# Varying a minibinder against Cmr5

The target is the CRISPR type III-B/RAMP module-associated protein Cmr5 from Verrucomicrobiota.

Target sequence: MKNLEQIRAANALAYAEAGVNTRGSQGGEVVKKLPALIMSNGLLAAGAFAYAKGLGEGWYVCFDHLARHLAHEDVGVVPRDKGNLKAMLDYLTKEADSGTLKQATDEALAWLCYAKRFVKKDNEEEAKE

Starting binder: MNIKLLRRIIRQYVRAFLRIMAMFPGDDGGSGLSSEERAELAAEGIDLLKPAAEKRVREIENQ

A model of the two together, with the target as the first chain:
Amino acid sequence: MKNLEQIRAANALAYAEAGVNTRGSQGGEVVKKLPALIMSNGLLAAGAFAYAKGLGEGWYVCFDHLARHLAHEDVGVVPRDKGNLKAMLDYLTKEADSGTLKQATDEALAWLCYAKRFVKKDNEEEAKE
Amino acid sequence: MNIKLLRRIIRQYVRAFLRIMAMFPGDDGGSGLSSEERAELAAEGIDLLKPAAEKRVREIENQ
């Protein structure tokens, strides 16, 4: 069995290498900003905000990958069929207890720690001249 | 269900959501969304939080 740190890193790297939109509509890497939003306002408010930015926006895309990680078979914080932003939010708001919400919040922050490092590497590559 | 408690908890979630929206007002003309589409998505975001408040009230009332 792979340990949880290996799974976090692998899933975060998959996000960073997916060729998807990683920036907010006004610019800046979402992964640099999202941890603070979650810590200050909670996972649900941050997730609802990402949903409100709309499909294809960097906030939404990042949260989709975060939800995919939480639903990963070896992570198991949310059910396997809740591995996207909308389904995760529906589950966490309608079905999960507060203990599960805390667990999801802690795991989201752990995943973002890895995602922040991997996406930042891509930025440094771009900034090189 | 305790409606005063429900209203208080809804306000907590909605205030947090609106605080984040205010930190990133966005270019409202973001890539391809009209002002009506953005307002609808914001309303949907708030609606996603409402069930969490109801569930929390039930947890408190049921111990």

All structures and binding effects here are inferred by computation rather than observed.

## 1. M23F

Is the M23F variant predicted to bind more strongly? No, it appears to bind far more weakly. M23, in the binder's first helix, rests against target L37, and the variant has no reliable pose. A rigid ring may not fit where flexible methionine does.

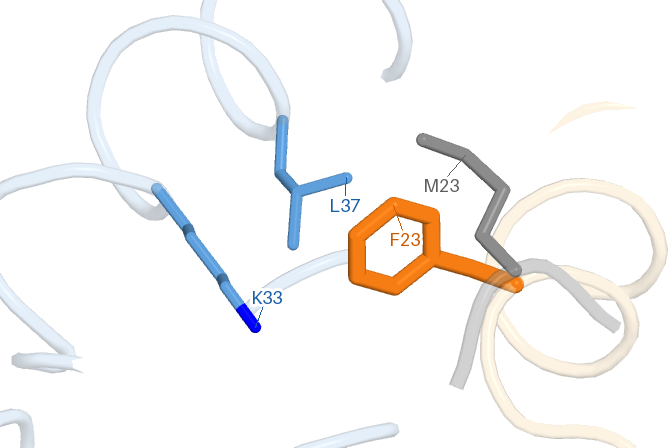
M23F near target K33 and L37, with the old side chain gray, the new one orange and target residues blue. Only one of the repeated predictions is pictured each time, with dashes for its possible hydrogen bonds; some don't hold up in repeat predictions, and the text doesn't count them.

## 2. I20F/F24W/L48F

Would I20F/F24W/L48F help or hurt the interaction? Hurt, badly: no convincing complex is predicted. In the lead, I20 packs against target L37, N41, A45, A46 and F49, loop residue F24 against K33, L37, F49 and W59, and second-helix L48 against Y51 and K86. Enlarging all three may overcrowd the interface.

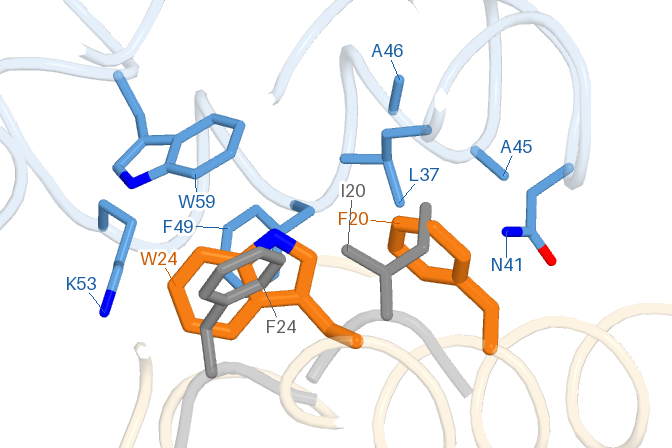
I20F and F24W among target L37, N41, F49 and W59.

## 3. R19L/L48W/L49I

Would you expect R19L/L48W/L49I to destabilise the complex? Yes, severely, and the model finds no dependable arrangement. Leucine cannot make R19's hydrogen bond to target N41. Tryptophan adds bulk at binder position 48, while isoleucine reshapes L49, which lies against target L44 and A48. Any of these could be responsible.

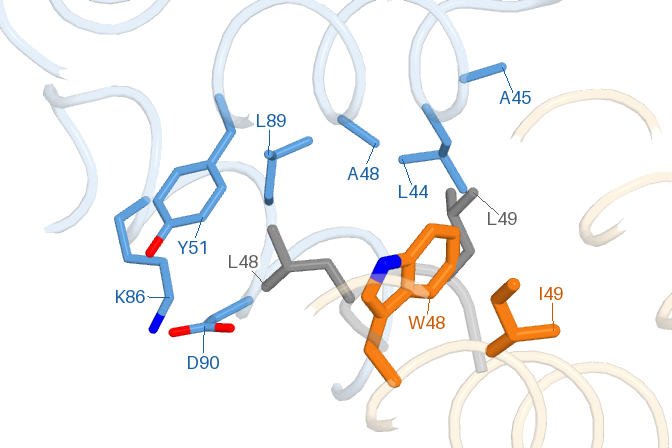
L48W and L49I, overlaid on the earlier pose, near target L44, A48 and Y51.

## 4. L41V/L48V/L49G

Is L41V/L48V/L49G expected to increase affinity? No; a large decrease is expected, with no trustworthy pose. These second-helix leucines cover target A52, Y51, K86, L44 and A48. Shortening them probably removes hydrophobic packing, and glycine may also loosen the helix.

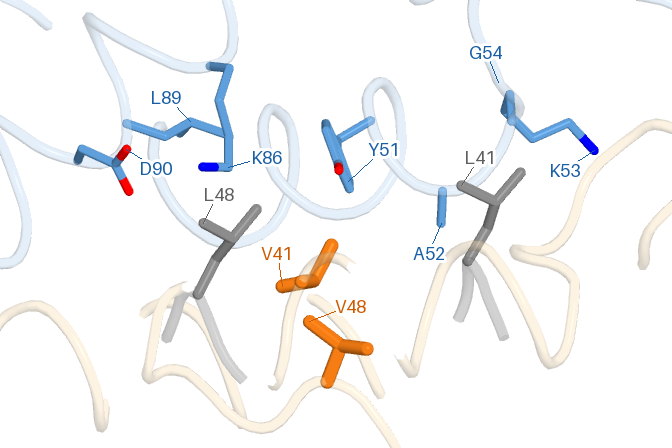
L41V and L48V, overlaid on the earlier pose, near target Y51, A52 and K86.

## 5. A16T/F17V/G26A

Which way does predicted binding move with A16T/F17V/G26A? Sharply downward, leaving the binder's placement uncertain. Binder A16 touches target N41, F17 spans target A48, F49 and A52, and loop residue G26 only grazes the surface. Losing the ring is a plausible cause, though threonine and valine also suit helices less well.

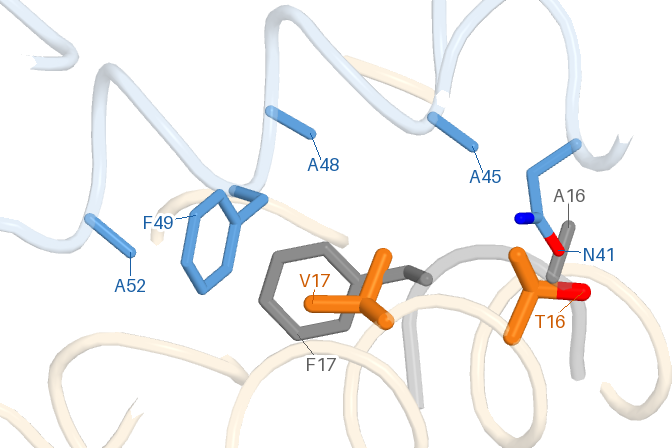
A16T and F17V near target N41, A48, F49 and A52.

## 6. A52P

Is the A52P variant predicted to bind more strongly? No, far more weakly, without a credible pose. Binder A52 packs against target T93, and their backbones share a hydrogen bond. Proline lacks an amide hydrogen and, directly after binder P51, may distort the second helix.

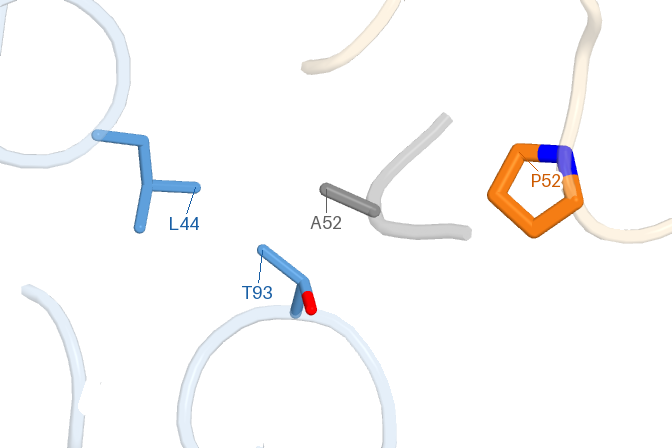
A52P, overlaid on the earlier pose, near target L44 and T93.

## 7. I20E/F24Y

Would I20E/F24Y help or hurt? It is predicted to hurt greatly, and the binder finds no definite position. Both original side chains meet the hydrophobic patch around target L37 and F49. Burying a charge or a hydroxyl there is probably costly.

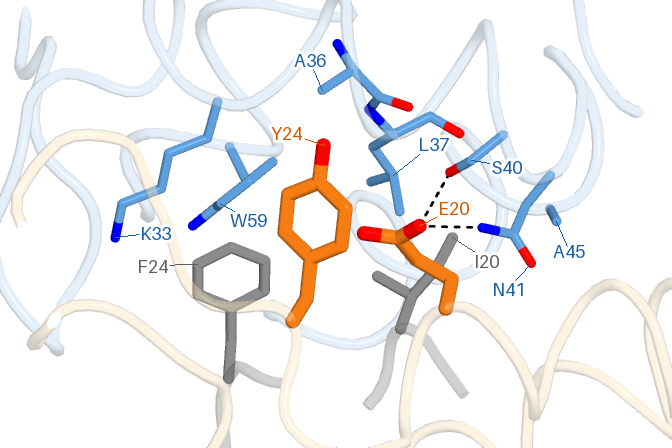
I20E and F24Y near target K33, L37, N41 and W59.

## 8. E44R

Would you expect E44R to destabilise the complex? Yes, it is likely much less stable, and no reliable pose emerges. E44, in the binder's second helix, packs against target Y51 and hydrogen-bonds to it. Arginine is longer, oppositely charged and unable to accept that bond, which may explain the loss.

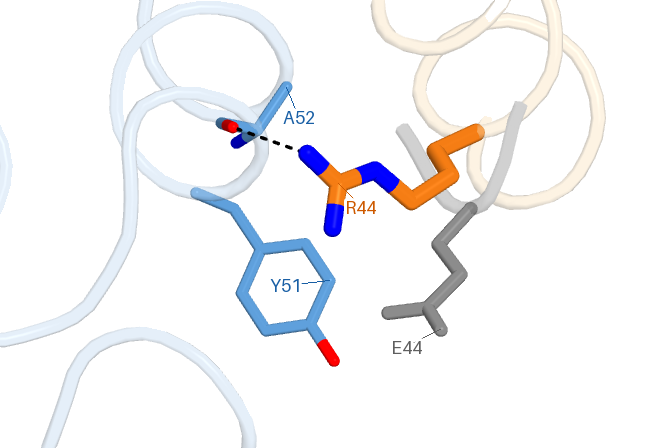
E44R beside target Y51 and A52.

## 9. D27E/G30E

Is D27E/G30E expected to increase affinity? Yes, an increase is expected, and this variant becomes the current lead. In the binder's loop, D27 only brushes target S25 and Q26, whereas E27 approaches the like-charged target E57. Position 30 makes no lasting contact before or after. Binder M21 gains packing against target A52, but the replaced residues' own contacts do not explain the improvement.

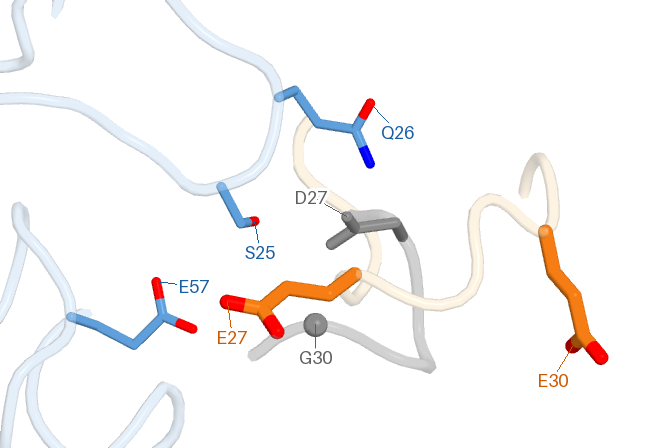
D27E and G30E with target S25, Q26 and E57.

## 10. F24Y/L48Q/R56Q

Which way does predicted binding move with F24Y/L48Q/R56Q? Steeply downward, with no well-defined complex. In the current lead, F24 keeps its packing and adds a backbone hydrogen bond to target K53. Binder L48 lies against target A48 and Y51, while R56 has no steady partner. Added polarity at the two packed positions is the likelier problem.

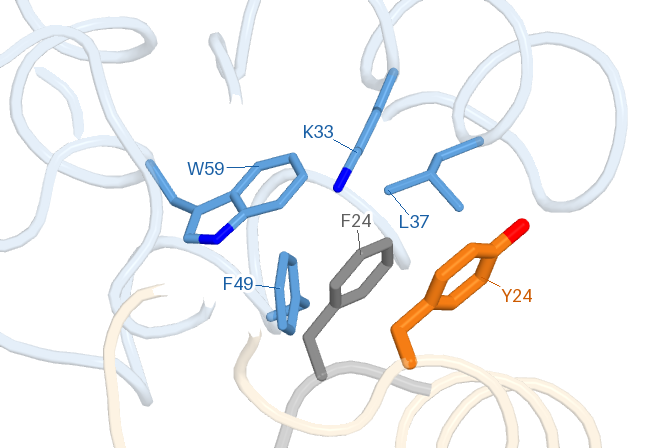
F24Y, overlaid on the earlier pose, among target K33, L37, F49 and W59.

## 11. E27H/L48F

Is the E27H/L48F variant predicted to bind more strongly? No, much more weakly, and its pose is unresolved. Histidine removes the negative charge near target E57, which looks harmless. Phenylalanine may be too bulky against target A48 and Y51, although neither replacement is tested alone.

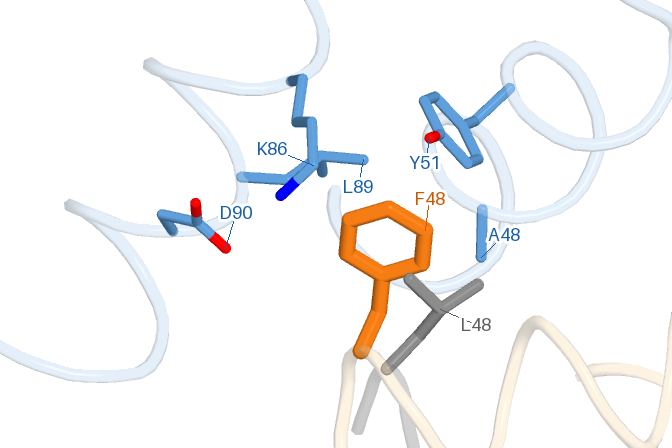
L48F near target A48, Y51, K86 and L89.

## 12. R7Q/I20L/G26D

Would R7Q/I20L/G26D help or hurt? Help, according to the prediction, so it becomes the current lead. Binder G26 offers a backbone hydrogen bond to target Q26, whereas D26 forms a salt bridge with target K53. L20 keeps isoleucine's contacts with target L37, N41 and F49 but leaves A45 and A46. Position 7 has no steady contact either way.

Elsewhere, binder Y13 regains target L44, and P25 engages target S25 and Q26. Binder A52 loses its backbone bond to target T93, so that bond seems dispensable. The salt bridge is an attractive explanation, but the three replacements share the result.

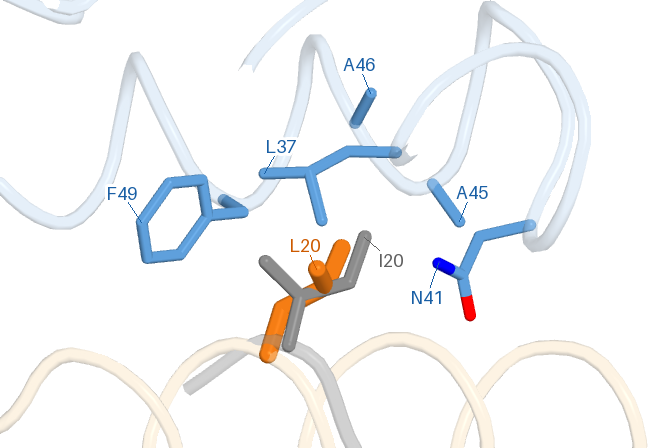
I20L among target L37, N41, A45, A46 and F49.

## 13. S31A

Would you expect S31A to destabilise the complex? No, stability likely stays about the same, and the lead is unchanged. Serine and alanine at this loop position both just skim target E57, so the hydroxyl seems to add little.

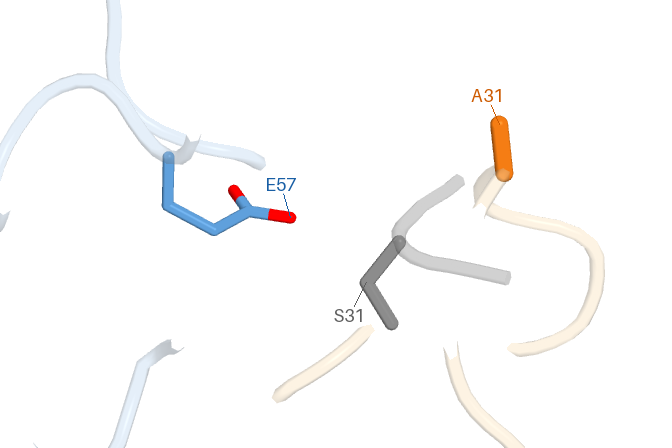
S31A near target E57.

## 14. F17Y/L20W

Is F17Y/L20W expected to increase affinity? No; a large decrease is expected, and the binder cannot be placed reliably. Both original residues press against target F49. Tyrosine brings a hydroxyl to a nonpolar contact, and tryptophan may overfill the space leucine occupies.

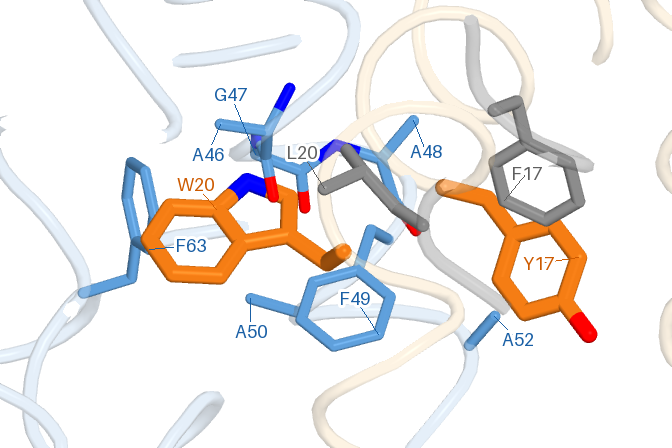
F17Y and L20W, overlaid on the earlier pose, around target A48, F49 and A52.

## 15. M23E/D26P/S31A

Which way does predicted binding move with M23E/D26P/S31A? Downward. Binder P26 hardly reaches target K53, and the salt bridge disappears. Positions 23 and 31 lose faint contacts with target L37 and E57, respectively, and binder Y13 leaves target L44. Since S31A alone changes little, suspicion falls on the other two replacements.

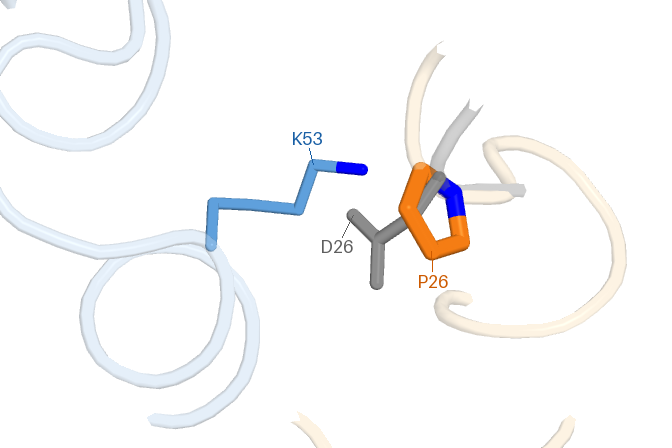
D26P near target K53.

## 16. P51A

Is the P51A variant predicted to bind more strongly? Yes, and it becomes the current lead. Binder P51 packs against target T93 and K94, while alanine keeps only K94. Its neighbours adjust: binder L41 gains target Y51, L48 trades target Y51 and K86 for L89, and K55 trades target T93 for A96. Removing proline may let the second helix settle more comfortably.

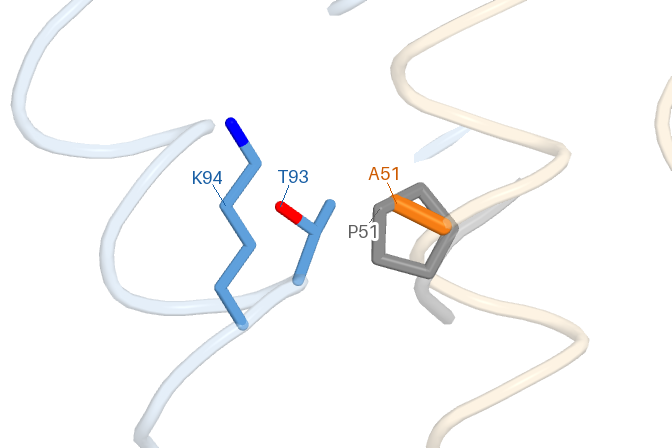
P51A beside target T93 and K94.

## 17. L48F/K55L

Would L48F/K55L help or hurt? Hurt substantially, with no convincing pose predicted. Binder L48 now rests on target L89, where a ring may fit poorly. Binder K55 lies along target K94, E95 and A96 and hydrogen-bonds to the A96 backbone, which a leucine side chain cannot do.

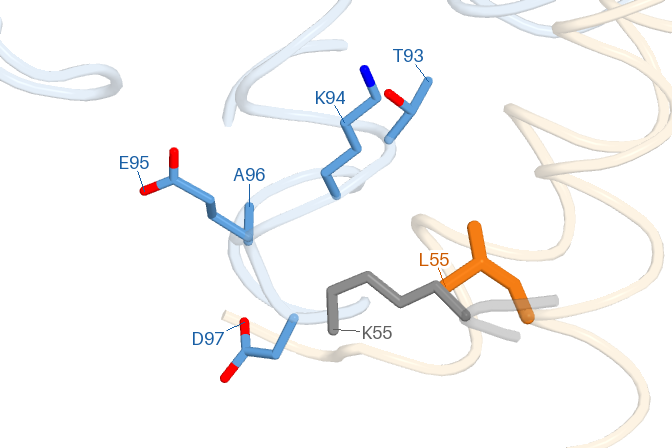
K55L, overlaid on the earlier pose, near target K94, E95 and A96.

## What the predictions favor

The best design comes from variant 16 and carries R7Q/I20L/G26D/D27E/G30E/P51A. It is predicted to bind far better than the starting binder, with a confidently modelled interface.

Final binder: MNIKLLQRIIRQYVRAFLRLMAMFPDEDGESGLSSEERAELAAEGIDLLKAAAEKRVREIENQ

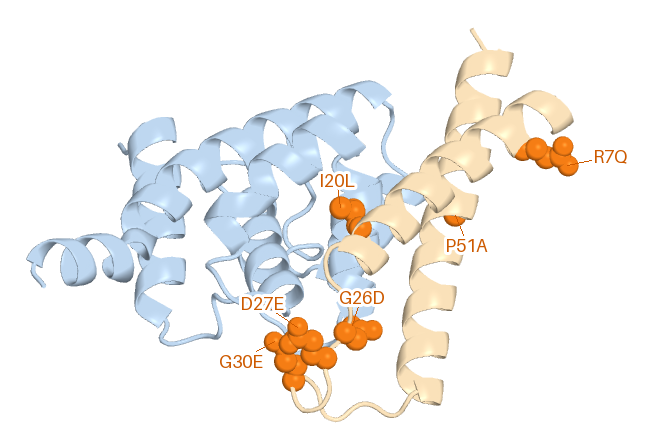
The final complex, with the target pale blue, the binder pale orange and side chains that differ from the start as orange spheres.

The predictions favor a closely fitted hydrophobic core. Binder F17, L20, M21 and F24 surround target F49 and reach L37 and A52. Leucines at binder positions 41, 48 and 49 cover target Y51, L89 and the patch around L44 and A48. Every variant that replaces L48 fares far worse, though always alongside other replacements.

Around that core, the favored design pairs binder R19 with target N41, E44 with target Y51, D26 with target K53, and K55 with the target A96 backbone. Of these, only E44 is tested alone. Alanine is favored over proline at binder positions 51 and 52, while position 31 accepts serine or alanine.

The predictions argue against larger rings, much shorter side chains or added polarity in the core, and against phenylalanine at binder position 23 or arginine at 44.